Side-chain substitutions in a nanobody against a DUF3168 protein

The target is a DUF3168 domain-containing protein from Candidatus Bathyarchaeota.

Target sequence: MYKEIVEKILNLLQADATLSQTVKKWYFGFPPNPTQFPYIAVKFRGSRVRVETSYKERYEMDFEILVVDASMKEDDAEKSVMSLVETIDNVLDGNPTLDGLVDDSHISEVASETTLTEKGGVMVGALIMFTCFKTQI

Starting nanobody, numbered sequentially along the chain: QVKLEESGGGLVQAGRSLRLSCAASEHNLLFRDMGWFRQAPGKERESVAVISSSGGSTSYADSVKGRFTISRDNAKKTLYLQMNSLKPEDTAVYYCAAGLVFAPDYPSWGQGTQVTVSS

A model of the two together, with the target as the first chain:
């Protein structure tokens, strides 16, 4: 279930023309030493299970979508990451059931961070918490 | 950048307990791994305990396993270190640090709080 949802998120994002033309690398899970930018990574974070009856369980599942870019120009990486996050939001809002794989989904939180690289460039990352819901009978 | 401030240090007798706190300036610690580090006089800074951004994964130095507990409360923007059964060798300056989930280092550090354990 969780692996299939991560793969589905990646496939939906890769199918978007803007993302596929812009994003250099795509990862299942977070890369330890990425070398190409911008990149998008998707990771399962955790789930909460509510037993509603002895035969019915409700899953709330959290996934992390990480968007990272780097540039030697101060504003370029920030603008790039902001634009990529906005496109990801539009793609996922357009398909809340992930083609029927889940019952519903939404972005529950977005956070970003900027750091300076040792070479004087800028690296910007945004982390999107993406929550999916499914009732399993 | 995250600004970090440690508190709760002091002088304590061996066998007793202390609880360290680290307040963070930012609301969103969602993607930050955090840790406690310490530096005794004349020694290099060492990792004591680390906790993942979600709080679901922890790791401890062998010298503190079973005695120290790291925890975090993201709503309060606070990291904790519960230090039980303190020993004189635990005497050090304790630092709080925050890492970036997309970078391999700890770029943000607190100023440190002194813990002194007397026998």
């Amino acid at each position: 279930m969780y692996k299939e949802i991560v793969e589905k998120i990646l496939n939906l994002l890769q199918a978007d023309a803007t993302l596929s033309q812009t994003v250099k690398k795509w990862y299942f899970g977070f890369p330890p030493n990425p070398t190409q930018f911008p990149y998008i990574a998707v990771k399962f974070r955790g789930s909460r299970v509510r037993v509603e009856t002895s035969y019915k369980e409700r899953y709330e599942m959290d996934f992390e979508i990480l968007v990272v870019d780097a540039s030697m120009k101060e504003d370029d990486a920030e603008k790039s990451v902001m634009s990529l996050v906005e496109t990801i939001d539009n793609v996922l809002d357009g398909n809340p059931t992930l083609d029927g794989l889940v019952d519903d989904s939404h972005i529950s939180e977005v956070a970003s961070e900027t750091t300076l690289t040792e070479k004087g460039g800028v690296m910007v990352g945004a982390l999107i918490m993406f929550t999916c819901f499914k009732t399993q009978i | 950048q995250v600004k970090l401030e440690e508190s709760g240090g002091g002088l304590v007798q061996a066998g007793r307990s202390l609880r360290l706190s680290c307040a963070a300036s930012e609301h969103n610690l969602l993607f930050r791994d955090m840790g406690w580090f310490r530096q005794a006089p004349g020694k290099e800074r060492e990792s004591v305990a680390v906790i993942s951004s979600s709080g679901g994964s922890t790791s401890y130095a062998d010298s503190v396993k079973g005695r120290f507990t790291i925890s975090r409360d993201n709503a309060k923007k606070t990291l904790y270190l519960q230090m039980n059964s303190l020993k004189p060798e635990d005497t050090a300056v304790y630092y709080c640090a925050a890492g970036l989930v997309f970078a391999p280092d700890y770029p943000s550090w607190g100023q440190g709080t002194q813990v002194t354990v007397s026998s």

However plausible they look, all structures and binding effects here are computed predictions, not measurements.

With F31->D, R32->K and S54->W, the binder is predicted to rank below the starting design. In the original CDR1, F31 rests on target A111 and L127 and R32 forms a salt bridge with target E113, while S54 in CDR2 lies against target R45. The mutant has no reliable modelled pose. Putting a carboxylate on a nonpolar patch is a plausible cause, although the other substitutions may contribute. The starting design remains the current lead.

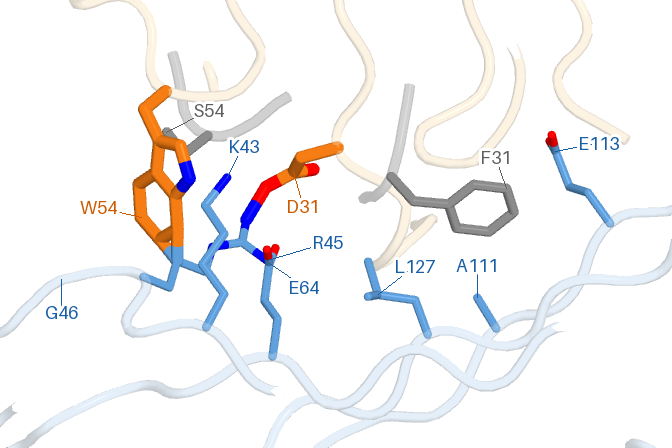
F31->D and S54->W near target R45, A111 and L127, with old side chains in gray, new ones in orange and target residues in blue. In every panel, a dashed line is a polar contact in that particular model; the discussion ignores those that don't recur across predictions.

Versus the current lead, the mutant carrying F31->E and L100->K is predicted to bind far worse. L100 in CDR3 lies against target E113, so lysine might seem a natural partner, but no dependable pose emerges to support that pairing. Both substitutions replace hydrophobic contacts with charges, which are costly to remove from water.

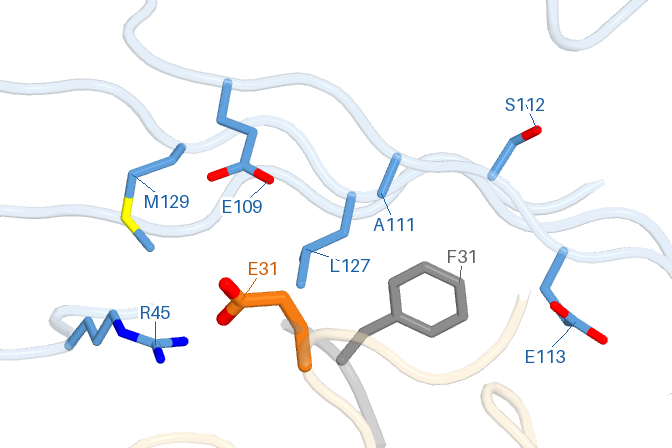
F31->E, laid onto the earlier design's pose, near target A111, E113 and L127.

The CDR1 pair L30->S and F31->G is a large predicted loss for binding. L30 touches target M129, and F31 covers target A111 and L127. Serine and glycine offer little of that nonpolar surface, and glycine may also loosen the loop. The mutant cannot be placed with confidence, which suggests that CDR1 needs some hydrophobic bulk.

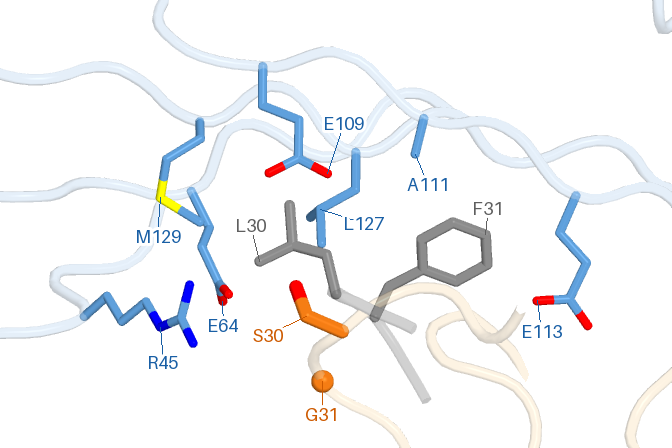
L30->S and F31->G near target A111, L127 and M129.

As long as S54->R is included, this binder is expected to underperform the current lead. The small serine sits against target R45, where arginine would bring both bulk and a like charge. Crowding or repulsion in this arrangement is a reasonable inference, although the mutant's own pose is too uncertain to show either.

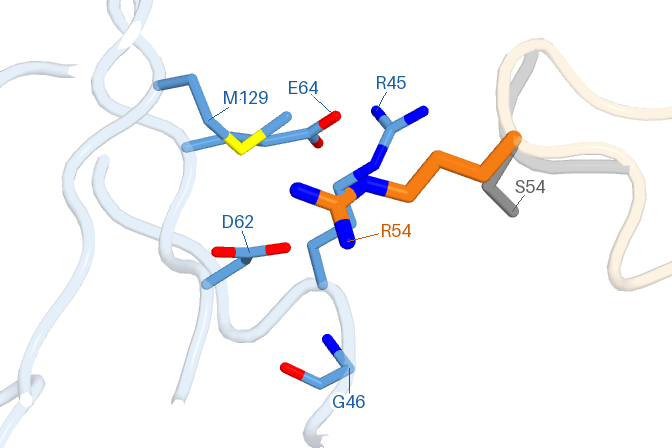
S54->R, laid onto the earlier design's pose, near target R45, D62 and E64.

With L30->N, F31->Y, L100->V and V101->L, the binder likely ranks below the current lead in predicted binding. The first two make the CDR1 contacts with target M129, A111 and L127 more polar. The others reshape the CDR3 side chains that meet target E113 and F30. No trustworthy pose results, and the loss cannot be assigned to any one substitution.

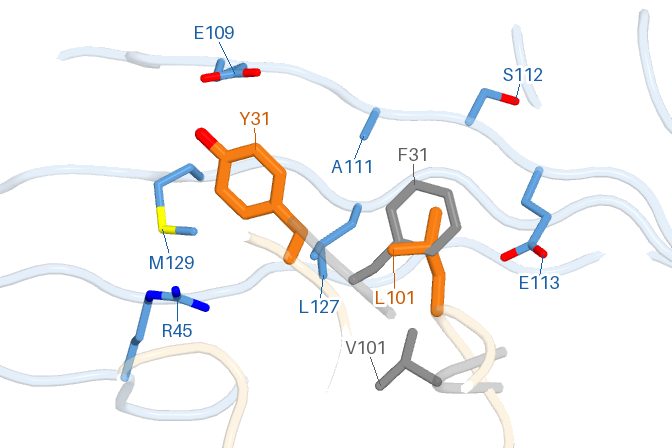
F31->Y and V101->L, with target A111, E113, L127 and M129.

Versus the current lead, the CDR3 mutant with V101->I and P107->S is predicted to bind better. V101 reaches only target F30, whereas isoleucine, larger by one carbon, also reaches target L66 and L127. The binder shifts, and its F31 gains contact with target G125 and A126. Fuller hydrophobic packing is a likely explanation. Position 107 makes no lasting contact in either form, but losing proline could alter the loop. Both substitutions are carried forward.

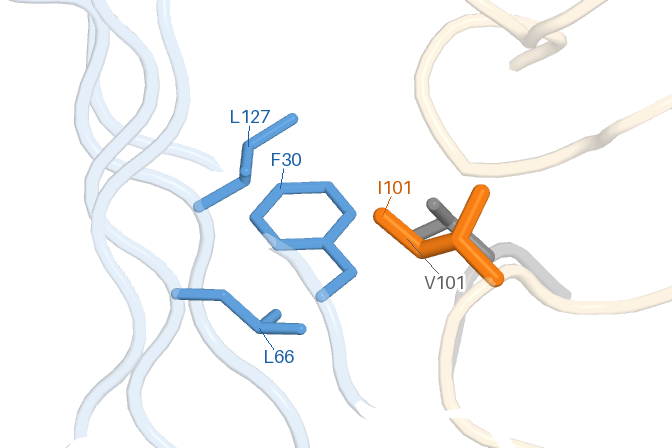
V101->I with target F30, L66 and L127.

F31->I is a predicted gain for binding. This is surprising, because the phenylalanine spans target A111 to E113 and G125 to L127, while the isoleucine has no stable contact. The pose shifts again: binder N28 gains a hydrogen bond to target E113, and binder L29 settles against target E109 and L127. In exchange, binder S54, L100 and F102 lose contact with target R45, T115 and L66, respectively.

Binder L30 now covers much of the patch that F31 occupied. The patch thus keeps a hydrophobic partner, which may be what the mutants with aspartate, glutamate, glycine or tyrosine at position 31 fail to arrange. This mutant becomes the current lead.

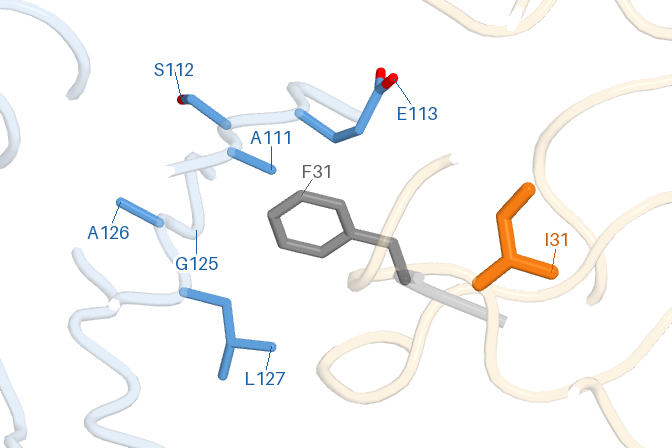
F31->I beside target A111 to E113 and G125 to L127.

With E26->R included, the binder is expected to track the current lead closely. E26 in CDR1 places a negative charge near target E113, and arginine turns that encounter into a salt bridge. The chemistry looks favorable, but such a bridge may barely repay the cost of shedding water and fixing a flexible side chain. The substitution is not kept.

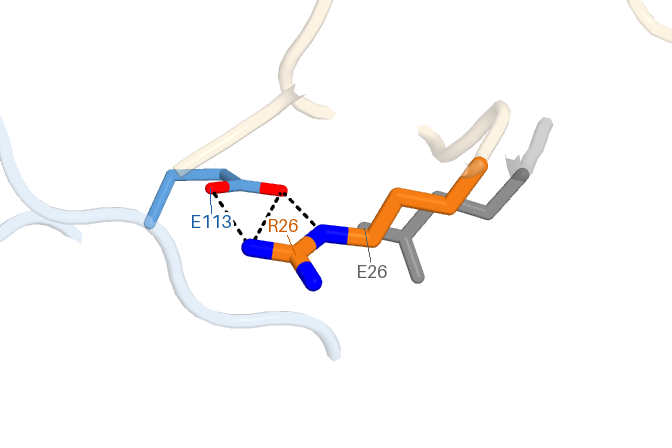
E26->R beside target E113.

With E26->R, S54->R and A103->S, the binder is predicted to rank alongside the current lead. R26 again pairs with target E113. S54 has no regular partner in this pose, and its replacement reaches target E64 while also approaching the positive target residues K43 and R45, so attraction and repulsion may cancel. Binder position 103 only grazes target T115 with either side chain. The current lead is unchanged.

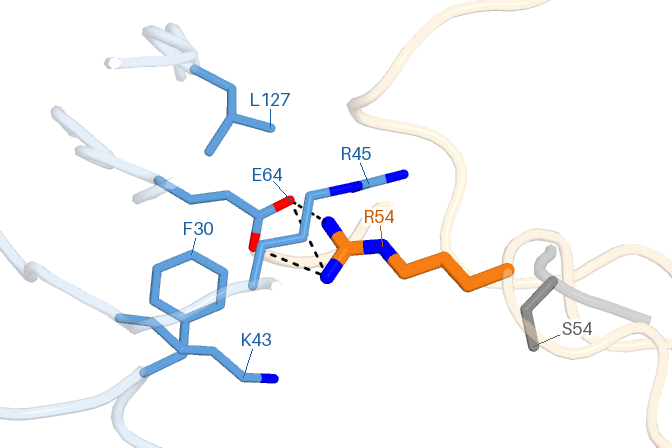
S54->R with target K43, R45 and E64.

Versus the current lead, the mutant with N28->D, L100->F and F102->M is predicted to bind far worse. N28 hydrogen bonds to target E113, so aspartate would set two carboxylates together. L100 leans on the same glutamate, where a ring may not fit. F102 lies across target V68, E113 and M123 to G125, a surface that flexible methionine may cover poorly. Without a credible pose for the mutant, all three explanations remain open.

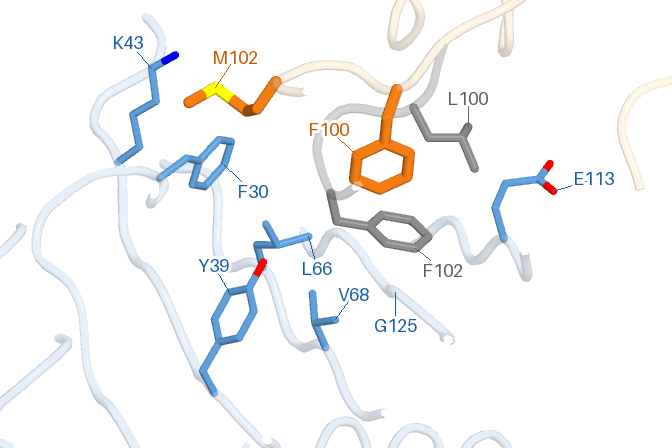
L100->F and F102->M, laid onto the earlier design's pose, near target V68, E113 and G125.

The combination of L29->V, L30->I and F102->V is a large predicted loss for binding. L29 contacts target E109, L127 and M129, and L30 covers target A111 to E113 and L127. The replacements are all hydrophobic, yet no convincing pose is found, so shape and reach probably matter. Both mutants that remove the F102 ring fare very badly, which suggests that it is an anchor, although neither isolates it.

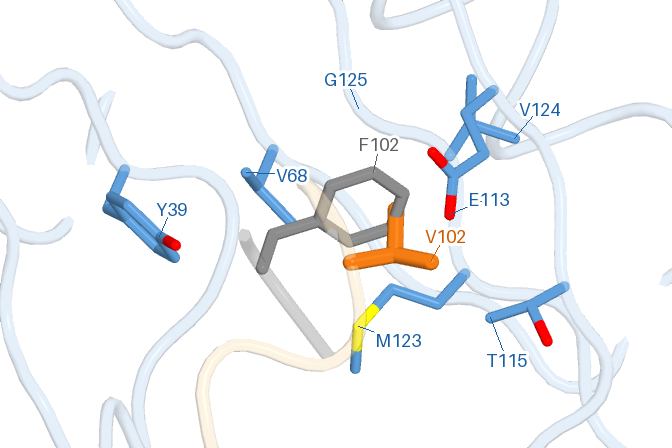
F102->V near target V68, E113 and M123 to G125.

As long as E26->R, S52->A, G55->S and D105->G are included together, the binder is expected to outbind the current lead. R26 forms its salt bridge with target E113, which made little difference alone. Glycine at CDR3 position 105 removes a negative charge near target E118, and relief of that repulsion may explain the gain. CDR2 positions 52 and 55 have no persistent contacts before or after, though indirect effects are possible. All four substitutions are carried forward.

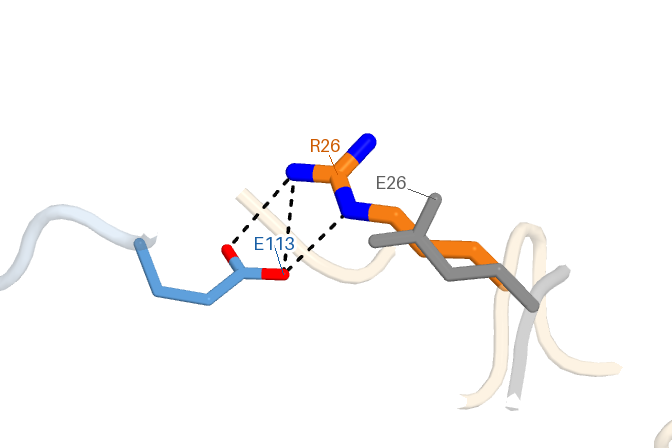
E26->R and the neighboring target residue E113.

With G99->R, the binder likely ranks below the current lead in predicted binding. Neither residue at this CDR3 position engages the target consistently, and the mutant even gains a hydrogen bond from binder S107 to target T115. The contacts do not explain the loss. Perhaps the loop needs the small size or backbone freedom of glycine.

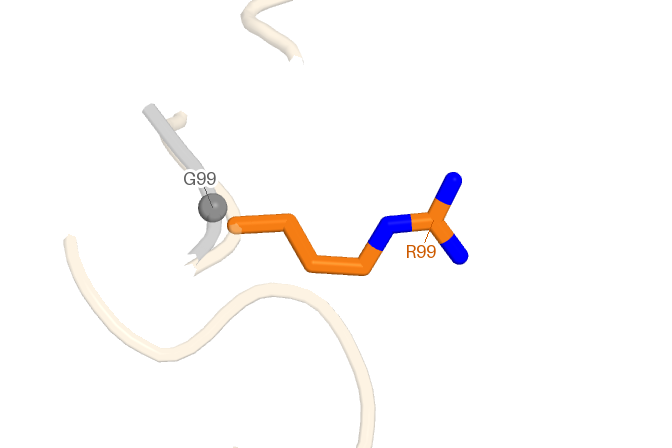
G99->R, with no target residue close enough to be drawn.

Versus the current lead, the mutant with R26->E, L29->P, R32->K and G99->R is predicted to bind worse. Position 26 again presents a like charge to target E113, and proline trades the leucine's contacts with target E109, L127 and M129 for target A111. Binder N28 moves its packing from target A111 to E113, which also gains a backbone hydrogen bond with binder Q1. Positions 32 and 99 still lack stable partners. Since G99->R is unfavorable alone, the other substitutions need not all be harmful.

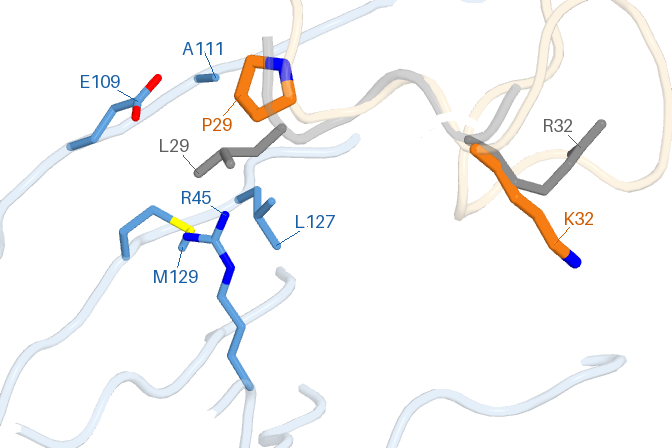
L29->P and R32->K, with target E109, A111, L127 and M129.

R32->K on its own is predicted to be binding-neutral. The salt bridge that R32 made with target E113 in the starting design is absent from the current lead, and lysine finds no partner either. A swap that preserves charge is apparently tolerated here, and the current lead keeps R32.

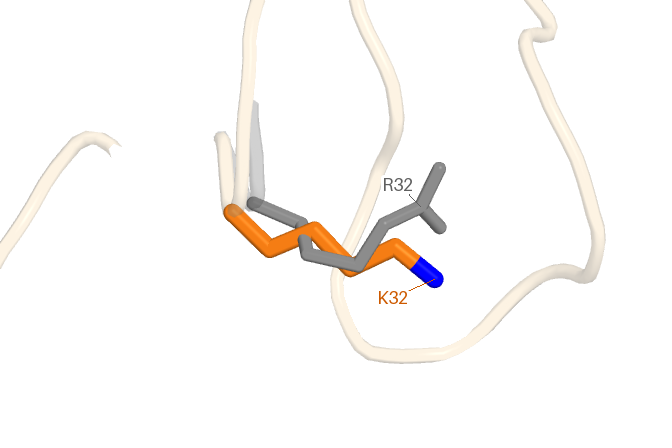
R32->K, with no target residue near enough to appear.

With L30->F and A103->V included, the binder is expected to underperform the current lead. Phenylalanine meets the same target residues as leucine, A111 to E113 and G125 to L127, and valine only brushes target T115 and M123. Binder Q1 gains a backbone hydrogen bond to target E113, but binder N28 loses target A111, and binder L29 loses target E109 and L127. The larger ring may displace its neighbors without covering anything new.

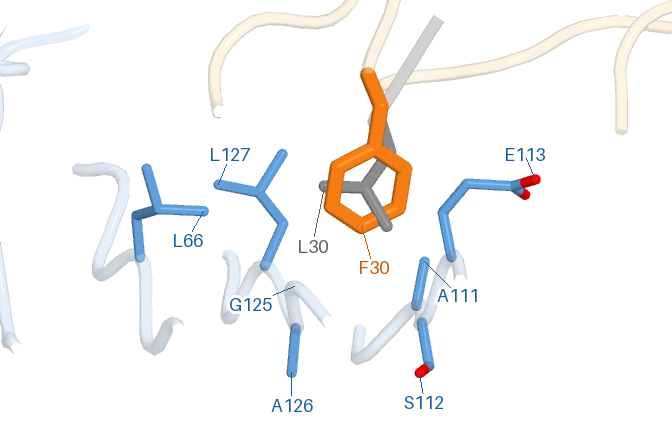
L30->F with target L66, A111 to E113 and G125 to L127.

With N28->S, L29->P and S54->R, the binder is predicted to rank above the current lead. Serine preserves the hydrogen bond to target E113 and nestles against that residue. Proline rests on target A111 and L127 and may stiffen CDR1. R54 forms a salt bridge with target E64, although target R45 remains close. Both P29 and R54 appeared in less successful mutants, so their value may depend on the pose and the accompanying substitutions. All three are kept.

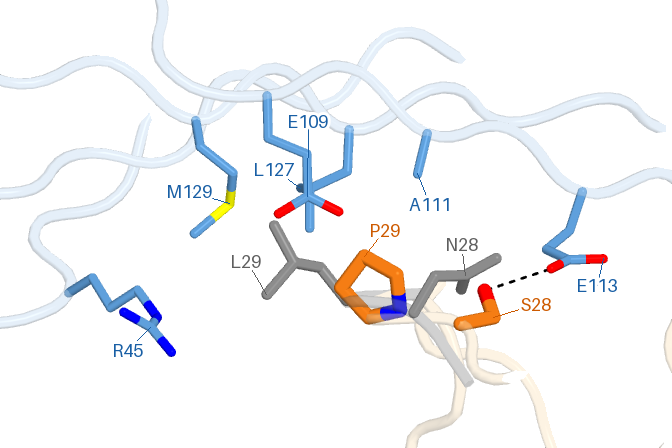
N28->S and L29->P with target A111, E113 and L127.

This mutant is the best design overall, with a confidently modelled interface and far better predicted binding than the start. It carries E26->R, N28->S, L29->P, F31->I, S52->A, S54->R, G55->S, V101->I, D105->G and P107->S.

Final sequence: QVKLEESGGGLVQAGRSLRLSCAASRHSPLIRDMGWFRQAPGKERESVAVIASRSGSTSYADSVKGRFTISRDNAKKTLYLQMNSLKPEDTAVYYCAAGLIFAPGYSSWGQGTQVTVSS

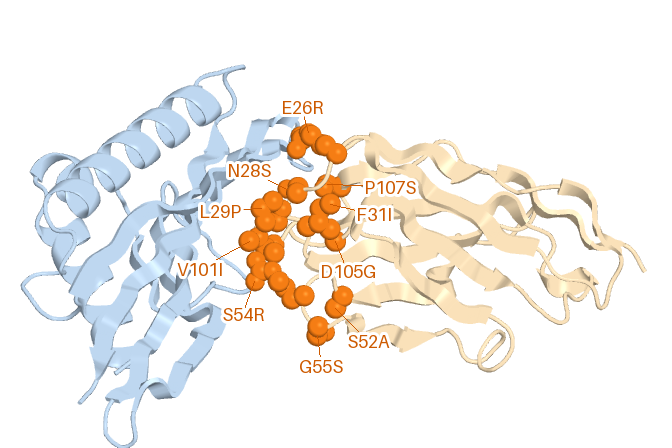
The final complex, with the target in pale blue, the binder in pale orange and side chains that differ from the start as orange spheres.

The predictions favor a binder that covers the target's strands with well-fitted hydrophobic side chains. In CDR3, this means an aromatic ring at 102 over target V68 and M123 to G125, isoleucine at 101 against target F30, L66 and L127, and leucine at 100 against target E113 and T115. In CDR1, proline at 29 and leucine at 30 cover target A111 and L127, in a pose that follows the introduction of isoleucine at 31.

Around this core, the favored design has a neutral hydrogen-bond donor at 28 for target E113 and no acid at 105 near target E118. Arginines at 26 and 54 pair with target E113 and E64, though neither improves predicted binding alone. The predictions disfavor arginine at 99, as well as combinations that remove the ring at 102, enlarge position 30, or put charged or very small residues in place of the hydrophobic contacts.